Designing an antibody against an Elizabethkingia AraC/XylS-type protein

The target is an Elizabethkingia protein containing an AraC/XylS-type helix-turn-helix domain, a fold known for binding DNA.

Target sequence: MSKTSGLNKYKLKKGFKQLYGMSMTSYLQNLRMSKAKELLQDTDKTISEIAYELGFSHSQHFHRAFKMTFDTVPSVFKKNDR

Starting antibody Fv: VH: QVQLQQSGPELVRPGASVKMSCKASGYTFTDYSMHWVKQRPGQALEWIGMIFPEDGYTTLNQKFRGKATLNVDKSSNTAYMQLSSLTSEDSAVYYCARLFPIKSYWGQGTTLTVSS VL: DIQMTQSPASLSASVGETVTITCRASENINNYLTWYQQKQGKSPQLLVYNANSLAEGVPSRFSGSGSGTQFSLKINSLQPEDFGGYFCQHLFSYPRTFGGGTKLEVK

Predicted complex (target, then binder):
Amino acid sequence: MSKTSGLNKYKLKKGFKQLYGMSMTSYLQNLRMSKAKELLQDTDKTISEIAYELGFSHSQHFHRAFKMTFDTVPSVFKKNDR
Amino acid sequence: QVQLQQSGPELVRPGASVKMSCKASGYTFTDYSMHWVKQRPGQALEWIGMIFPEDGYTTLNQKFRGKATLNVDKSSNTAYMQLSSLTSEDSAVYYCARLFPIKSYWGQGTTLTVSS
Amino acid sequence: DIQMTQSPASLSASVGETVTITCRASENINNYLTWYQQKQGKSPQLLVYNANSLAEGVPSRFSGSGSGTQFSLKINSLQPEDFGGYFCQHLFSYPRTFGGGTKLEVK
Repeated sequence: MSKTSGLNKYKLKKGFKQLYGMSMTSYLQNLRMSKAKELLQDTDKTISEIAYELGFSHSQHFHRAFKMTFDTVPSVFKKNDR
Repeated sequence: QVQLQQSGPELVRPGASVKMSCKASGYTFTDYSMHWVKQRPGQALEWIGMIFPEDGYTTLNQKFRGKATLNVDKSSNTAYMQLSSLTSEDSAVYYCARLFPIKSYWGQGTTLTVSS
Repeated sequence: DIQMTQSPASLSASVGETVTITCRASENINNYLTWYQQKQGKSPQLLVYNANSLAEGVPSRFSGSGSGTQFSLKINSLQPEDFGGYFCQHLFSYPRTFGGGTKLEVK
């Protein structure tokens, strides 16, 4: 039985890493976290609004991703805490 | 001023455990991760792991799993590291550090000597 | 895990010379590379963050460059206080691994 869909995902991920030097997952997460930092610094949006806008189903998952990326809580980047 | 004040030097026997501390002041302790770093004499820095005081979340270097245990006491703004099953390879200076965003702050180091 | 390969491991130079230390990451770390200086018996001190930004109080003779996987720290016109240890560290992901270090010694 062919595993064509599994092989296609494998080849896509391998090709992406060869081209960009990092996994697709790492690349996308870094982009989301960079955007999160911009939104925190440049807007009055709440942490929950930012998390939702960036596609997180729960703000708790956003908090963990942010902390793992920046080693600090999102509120440190808030506009009124610049 | 941000300060990280570490506990004093330790002299212990092989097979024992040791717990060292890092007291933070000058910033909101729960807003930043606390990192631990090992350095044997004349050698490179090794990242041991980190703990986030807000929720106690911990990530360790695989090399130190089963060796190091990280904890915090939020009421005293103090981070702790326990090292178990000590051997001579554990003799080193151990630093605590706040590494990100645009500044790093390092403790003065705790010297551990494991002597048979 | 992302490995940091730092070179050279040791370097002898004279006051007034210009030296360059390099770090290579095993994976793309964007610009999340940090340089530290460590004097004998002292804690590390931040020199450069985000690959090319000088920390507060660091003399302009220090400069960082690079992105992706290749990074350099350059020290123009070495001063006596510049001799010691130098380390890179990435802050892209966990573990936050260090390079092997460079000992800069007076010739």

The site spans two helix-and-loop stretches of the target, roughly Lys17 to Ser34 and Arg64 to Val76. Antibody residues carry H: or L: for the heavy or light chain, and unprefixed residues belong to the target. Numbering is sequential along each chain. Every structure and every mutation's effect here is computed, not measured.

Does the variant with H:Thr30His, H:Tyr32Trp, H:Tyr57Trp and L:Arg96Met retain, exceed or fall short of the starting design's binding? Prediction: it falls far short, with no reliable pose. Originally, L:Arg96 in CDR-L3 forms a salt bridge with Asp71 and hydrogen bonds to the Met68 and Thr69 backbone. Methionine cannot replace these, though the larger heavy-chain side chains may also contribute.

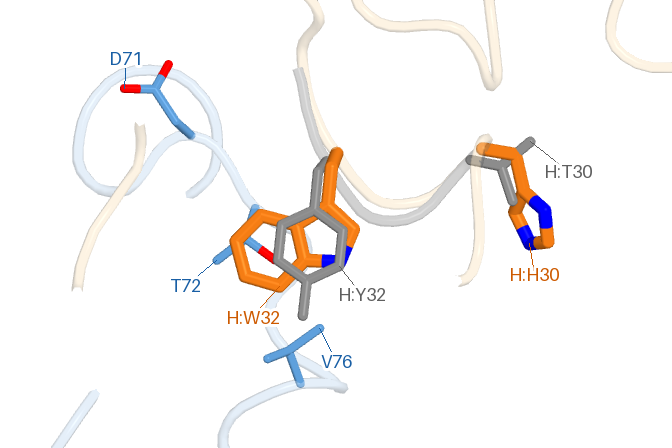
H:Tyr32Trp and H:Thr30His, laid onto the earlier pose near Asp71, Thr72 and Val76, with old side chains gray, new ones orange and target residues blue. Each close-up shows one of several predicted models, with close polar atoms joined by dashes; the text counts only contacts that most of the models share.

Do H:Thr30Ser, H:Phe52Gln, L:Glu27Tyr and L:Tyr94Asn bring a gain of affinity? Prediction: no, a large loss, and the placement is uncertain. H:Phe52 in CDR-H2 lies against Lys67 and Asp71 through Val73, while L:Tyr94 in CDR-L3 covers Met68 and hydrogen bonds to Asp71. Small amides may replace these rings poorly.

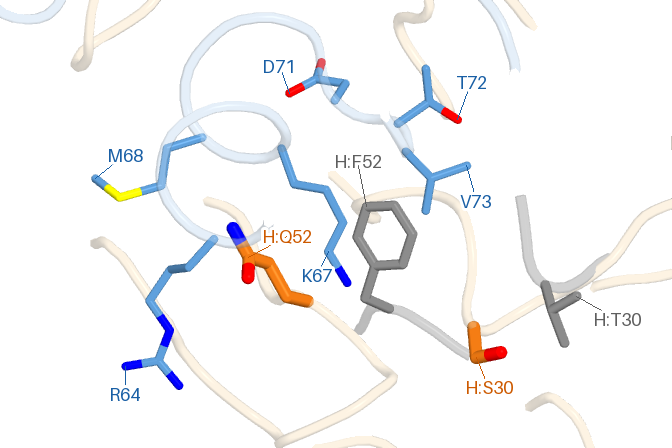
H:Phe52Gln and H:Thr30Ser near Lys67, Asp71, Thr72 and Val73.

Is the H:Tyr32Asp, L:Ser53Asn variant worse at binding than the running best? Prediction: yes, worse. In CDR-H1, aspartate trades the ring's packing on Thr72 and Val76 for a hydrogen bond to Thr72, and its neighbours lose hydrogen bonds. L:53 makes no lasting contact either way, so the missing ring is the likelier cause.

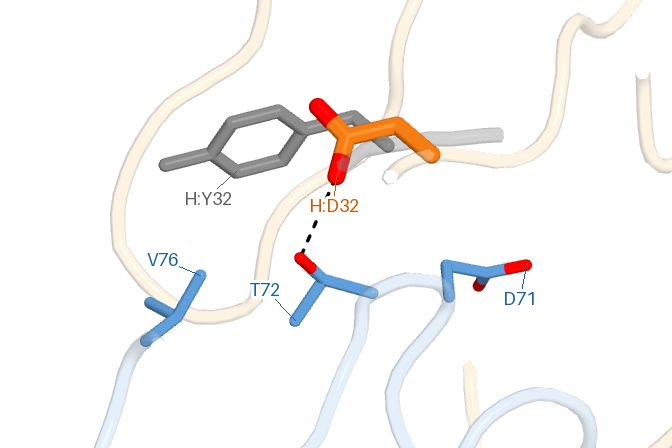
H:Tyr32Asp near Asp71, Thr72 and Val76.

Does the H:Asp31Tyr, H:Pro101Ile variant retain less affinity than the running best? Prediction: no, it holds more, and both mutations are carried forward. H:Tyr31 keeps the backbone hydrogen bonds to Thr72 and Val73 and the packing on Val73 and Val76. H:101, in CDR-H3, has no steady contact before or after. A ring may suit the valines better than a charge, but the contacts do not explain the gain.

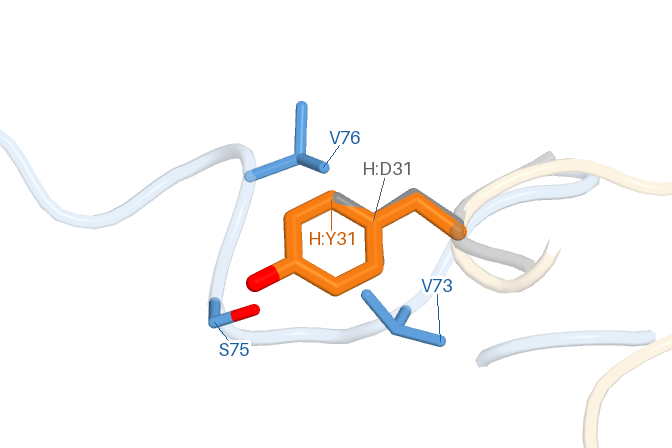
H:Asp31Tyr near Val73, Ser75 and Val76.

How does the H:Phe52Tyr, L:Phe92Gly variant compare with the running best in binding? Prediction: it falls far short, without a trustworthy pose. Glycine removes the CDR-L3 ring that rests on Met22, Ser26 and Asn30, while tyrosine adds a hydroxyl to a ring already against the target. Either could be responsible.

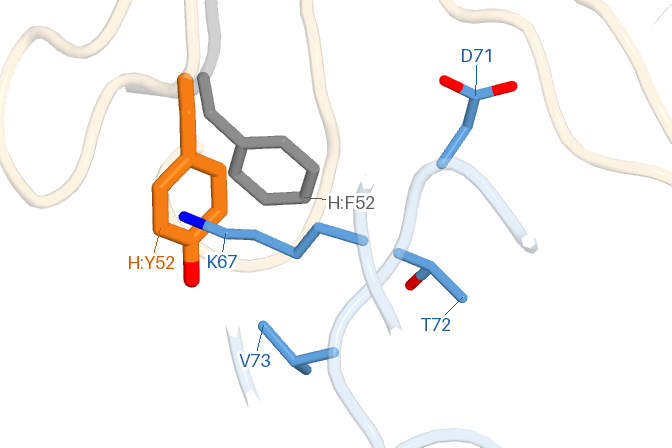
H:Phe52Tyr near Lys67, Asp71, Thr72 and Val73.

Are H:Glu54Asp and L:Tyr32Trp a gain-of-affinity pair? Prediction: yes, affinity improves, and this becomes the running best. H:Asp54 preserves the salt bridge with Lys67. In CDR-L1, tryptophan gives up tyrosine's hydrogen bond to Asn30 and lies against Thr69 and Phe70, while H:Ile101 now reaches Phe70 too. Fuller nonpolar packing plausibly explains the gain.

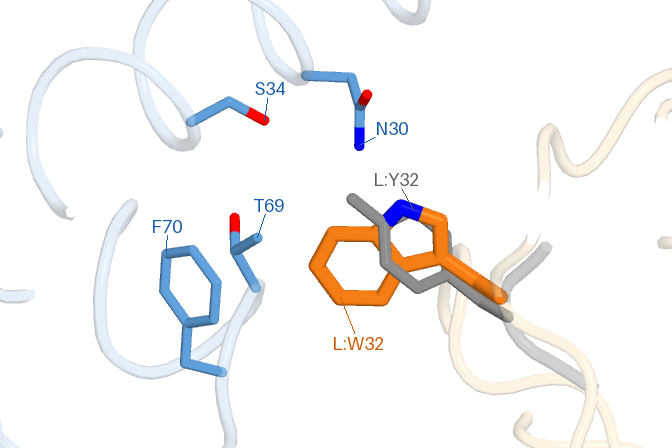
L:Tyr32Trp near Asn30, Thr69 and Phe70.

Is the variant with H:Ser33Leu, H:Phe52Asp, H:Phe100Leu and L:Ser93Glu a worse binder than the running best? Prediction: no, it's better, and all four mutations stay. H:Asp52 replaces ring packing with salt bridges to Arg64 and Lys67, as H:Asp54 loses its own. H:Leu33 sheds serine's side-chain hydrogen bonds but keeps the backbone bond to Asp71 and leans on Lys67. H:Leu100 covers Asp71 and Thr72 instead of Thr72 and Phe77, and L:Glu93 gains a hydrogen bond to Ser26. An acid suits the basic patch, though no single mutation can take the credit.

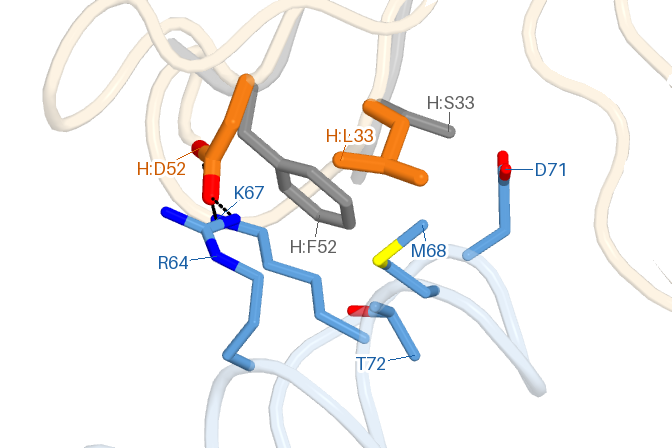
H:Phe52Asp and H:Ser33Leu near Arg64, Lys67 and Asp71.

Does the H:Tyr32Phe, L:Asn30Gly variant keep less affinity than the running best? Prediction: no, about the same, so neither mutation is kept. Phenylalanine still rests on Thr72, and L:Asn30 only grazes Met22 and Tyr27, so glycine has little to lose.

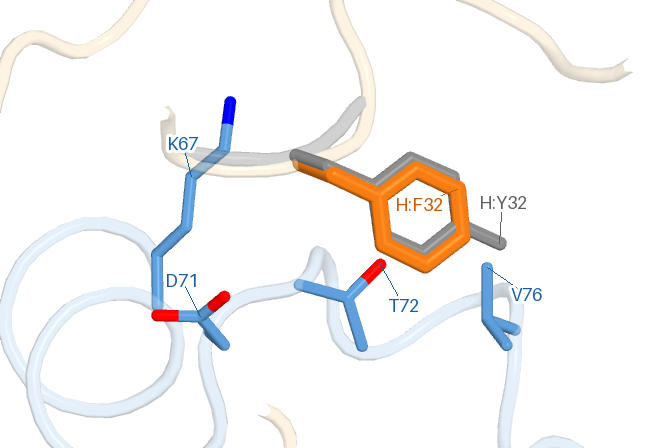
H:Tyr32Phe near Asp71, Thr72 and Val76.

Does H:Tyr32Phe with L:Asn52Asp retain, exceed or fall short of the running best's binding? Prediction: it roughly retains it, and the running best stands. The Thr72 contact survives without the hydroxyl, and the new charge in CDR-L2 finds no steady partner.

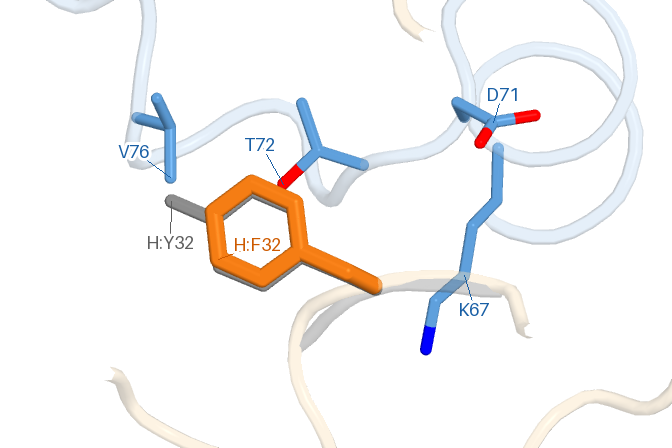
H:Tyr32Phe beside Lys67, Asp71 and Thr72.

Do L:Asn30His, L:Trp32Phe, L:Phe92Tyr and L:Arg96Asp raise affinity? Prediction: no, they reduce it greatly, and no dependable pose emerges. Aspartate cannot donate L:Arg96's hydrogen bonds to the Met68 and Thr69 backbone, and may repel Asp71. The rings against Thr69 and Met22 also change, so the blame is unassigned.

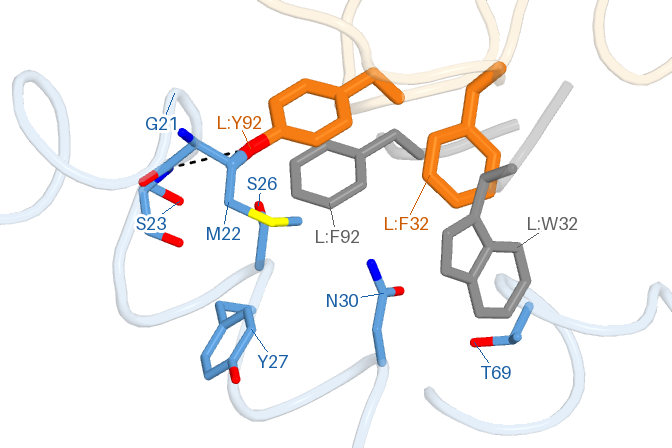
L:Phe92Tyr and L:Trp32Phe near Met22, Tyr27, Asn30 and Thr69.

Is the variant with H:Ile101Phe, L:Phe92Leu, L:Glu93Pro and L:Tyr94Phe worse at binding than the running best? Prediction: yes, far worse. L:Leu92 loses the packing on Met22, Ser26 and Tyr27. L:Pro93 and L:Phe94 touch Met68, but the hydrogen bonds to Ser26 and the Met68 backbone disappear. H:101 still meets Phe70, so the damage probably lies in CDR-L3.

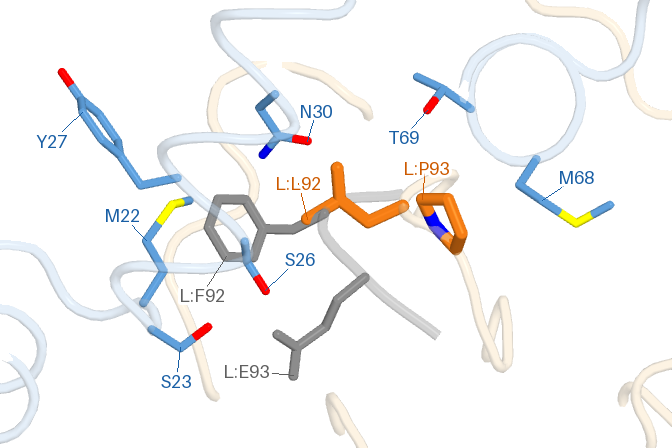
L:Phe92Leu and L:Glu93Pro near Met22, Ser26, Tyr27 and Met68.

Does the H:Tyr32Phe, H:Leu99Arg variant hold less affinity than the running best? Prediction: no, about the same, and it is set aside. Arginine forms no salt bridge with Asp71 and loses leucine's backbone bond to it. H:Leu100 also loses its packing, perhaps offset by H:Ile101 reaching Lys37 and Phe77.

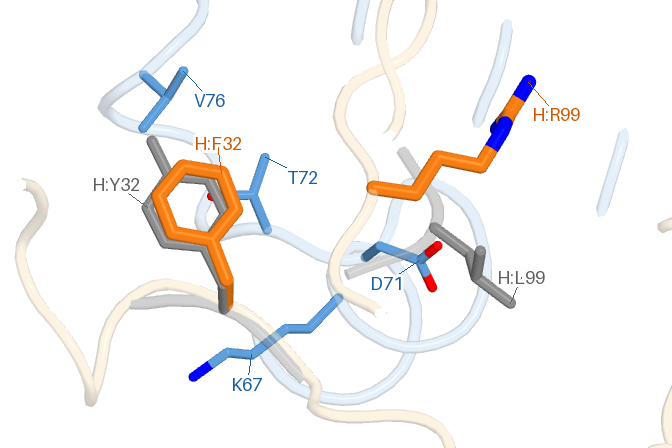
H:Tyr32Phe and H:Leu99Arg near Asp71 and Thr72.

Where does the variant with H:Tyr31Asp, H:Asp52Tyr, L:Trp32Phe and L:Tyr94Lys stand against the running best in binding? Prediction: far short, with its placement unresolved. It removes the acid that pairs with Arg64 and Lys67, takes rings away from Val73 and Met68, and shrinks the one on Thr69. Any of these losses could matter.

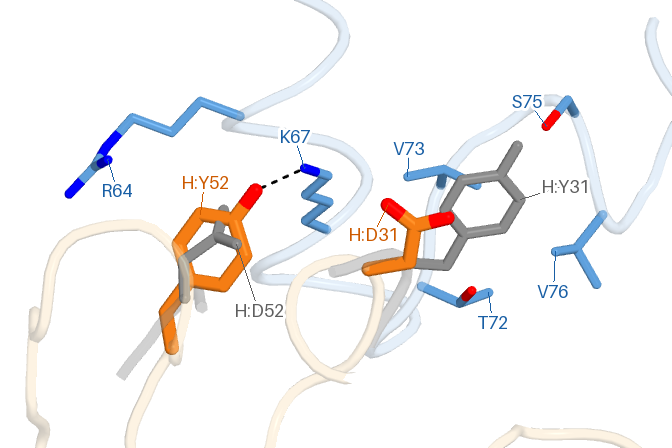
H:Tyr31Asp and H:Asp52Tyr near Arg64, Lys67 and Val73.

Are H:Tyr31Leu, H:Tyr32Phe, L:Asn30Gly and L:Glu93Ser a gain-of-affinity combination? Prediction: no, affinity is essentially unchanged, and none is adopted. H:Leu31 keeps the backbone bonds and the Val73 packing, suggesting that a ring is unnecessary there. L:Ser93 loses the hydrogen bond to Ser26 at little apparent cost.

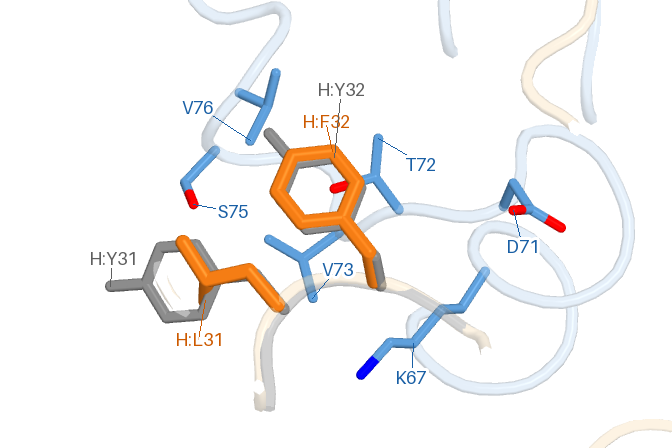
H:Tyr31Leu and H:Tyr32Phe near Thr72, Val73 and Val76.

Is the H:Met50Leu, H:Asp54Phe variant a worse binder than the running best? Prediction: no, they're comparable, so the running best remains. In CDR-H2, leucine covers Met68 as methionine does. H:Asp54 by now only brushes Lys67, as does phenylalanine, so its charge seems dispensable.

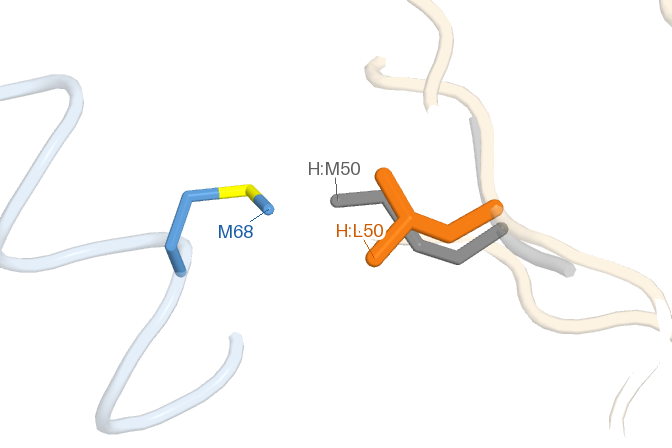
H:Met50Leu beside Met68.

Does the H:Tyr32Phe, H:Gly56Ser variant retain less affinity than the running best? Prediction: no, about the same, and it is not taken up. The ring stays on Thr72, and H:56 in CDR-H2 makes no consistent contact as either residue.

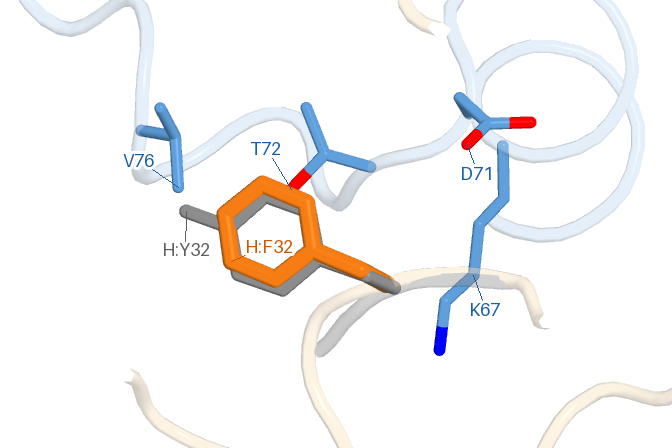
H:Tyr32Phe alongside Thr72 and Val76.

The overall best design carries H:Asp31Tyr, H:Ser33Leu, H:Phe52Asp, H:Glu54Asp, H:Phe100Leu, H:Pro101Ile, L:Tyr32Trp and L:Ser93Glu. It is predicted to bind far better than the start, with a confidently modelled interface.

Final sequences: VH: QVQLQQSGPELVRPGASVKMSCKASGYTFTYYLMHWVKQRPGQALEWIGMIDPDDGYTTLNQKFRGKATLNVDKSSNTAYMQLSSLTSEDSAVYYCARLLIIKSYWGQGTTLTVSS VL: DIQMTQSPASLSASVGETVTITCRASENINNWLTWYQQKQGKSPQLLVYNANSLAEGVPSRFSGSGSGTQFSLKINSLQPEDFGGYFCQHLFEYPRTFGGGTKLEVK

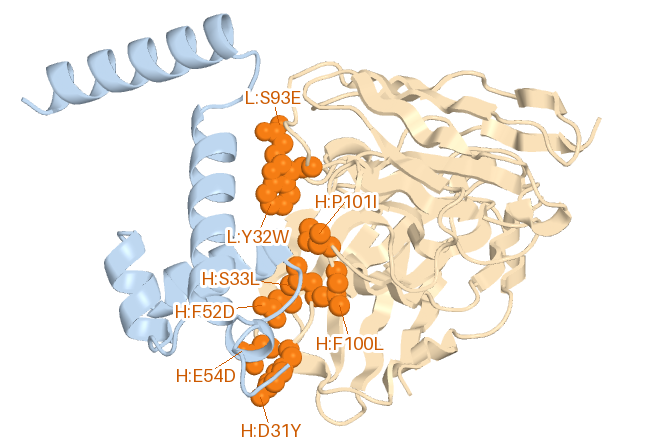
The whole final complex, with the target pale blue, the antibody pale orange and side chains that differ from the start as orange spheres.

What, then, does this target want? The predictions favor a CDR-H1 backbone hydrogen bonded along Asp71 to Val73, with tyrosine or leucine at H:31, tyrosine or phenylalanine at H:32, and leucine at H:33. They favor aspartate at H:52 facing Arg64 and Lys67, and nonpolar CDR-H3 side chains over Thr72 and Phe70, although these arrive in combinations.

On the light chain, the predictions favor tryptophan at L:32 against Asn30 and Thr69, phenylalanine at L:92 over Met22 and Tyr27, and tyrosine at L:94 and arginine at L:96 hydrogen bonding to the backbone around Met68. Every variant replacing L:Phe92, L:Tyr94 or L:Arg96 is predicted to be far worse, though always alongside other mutations. Those replacements are best avoided, as is aspartate at H:32, while the changes tried at H:54, H:56 and L:52 appear to offer little further gain.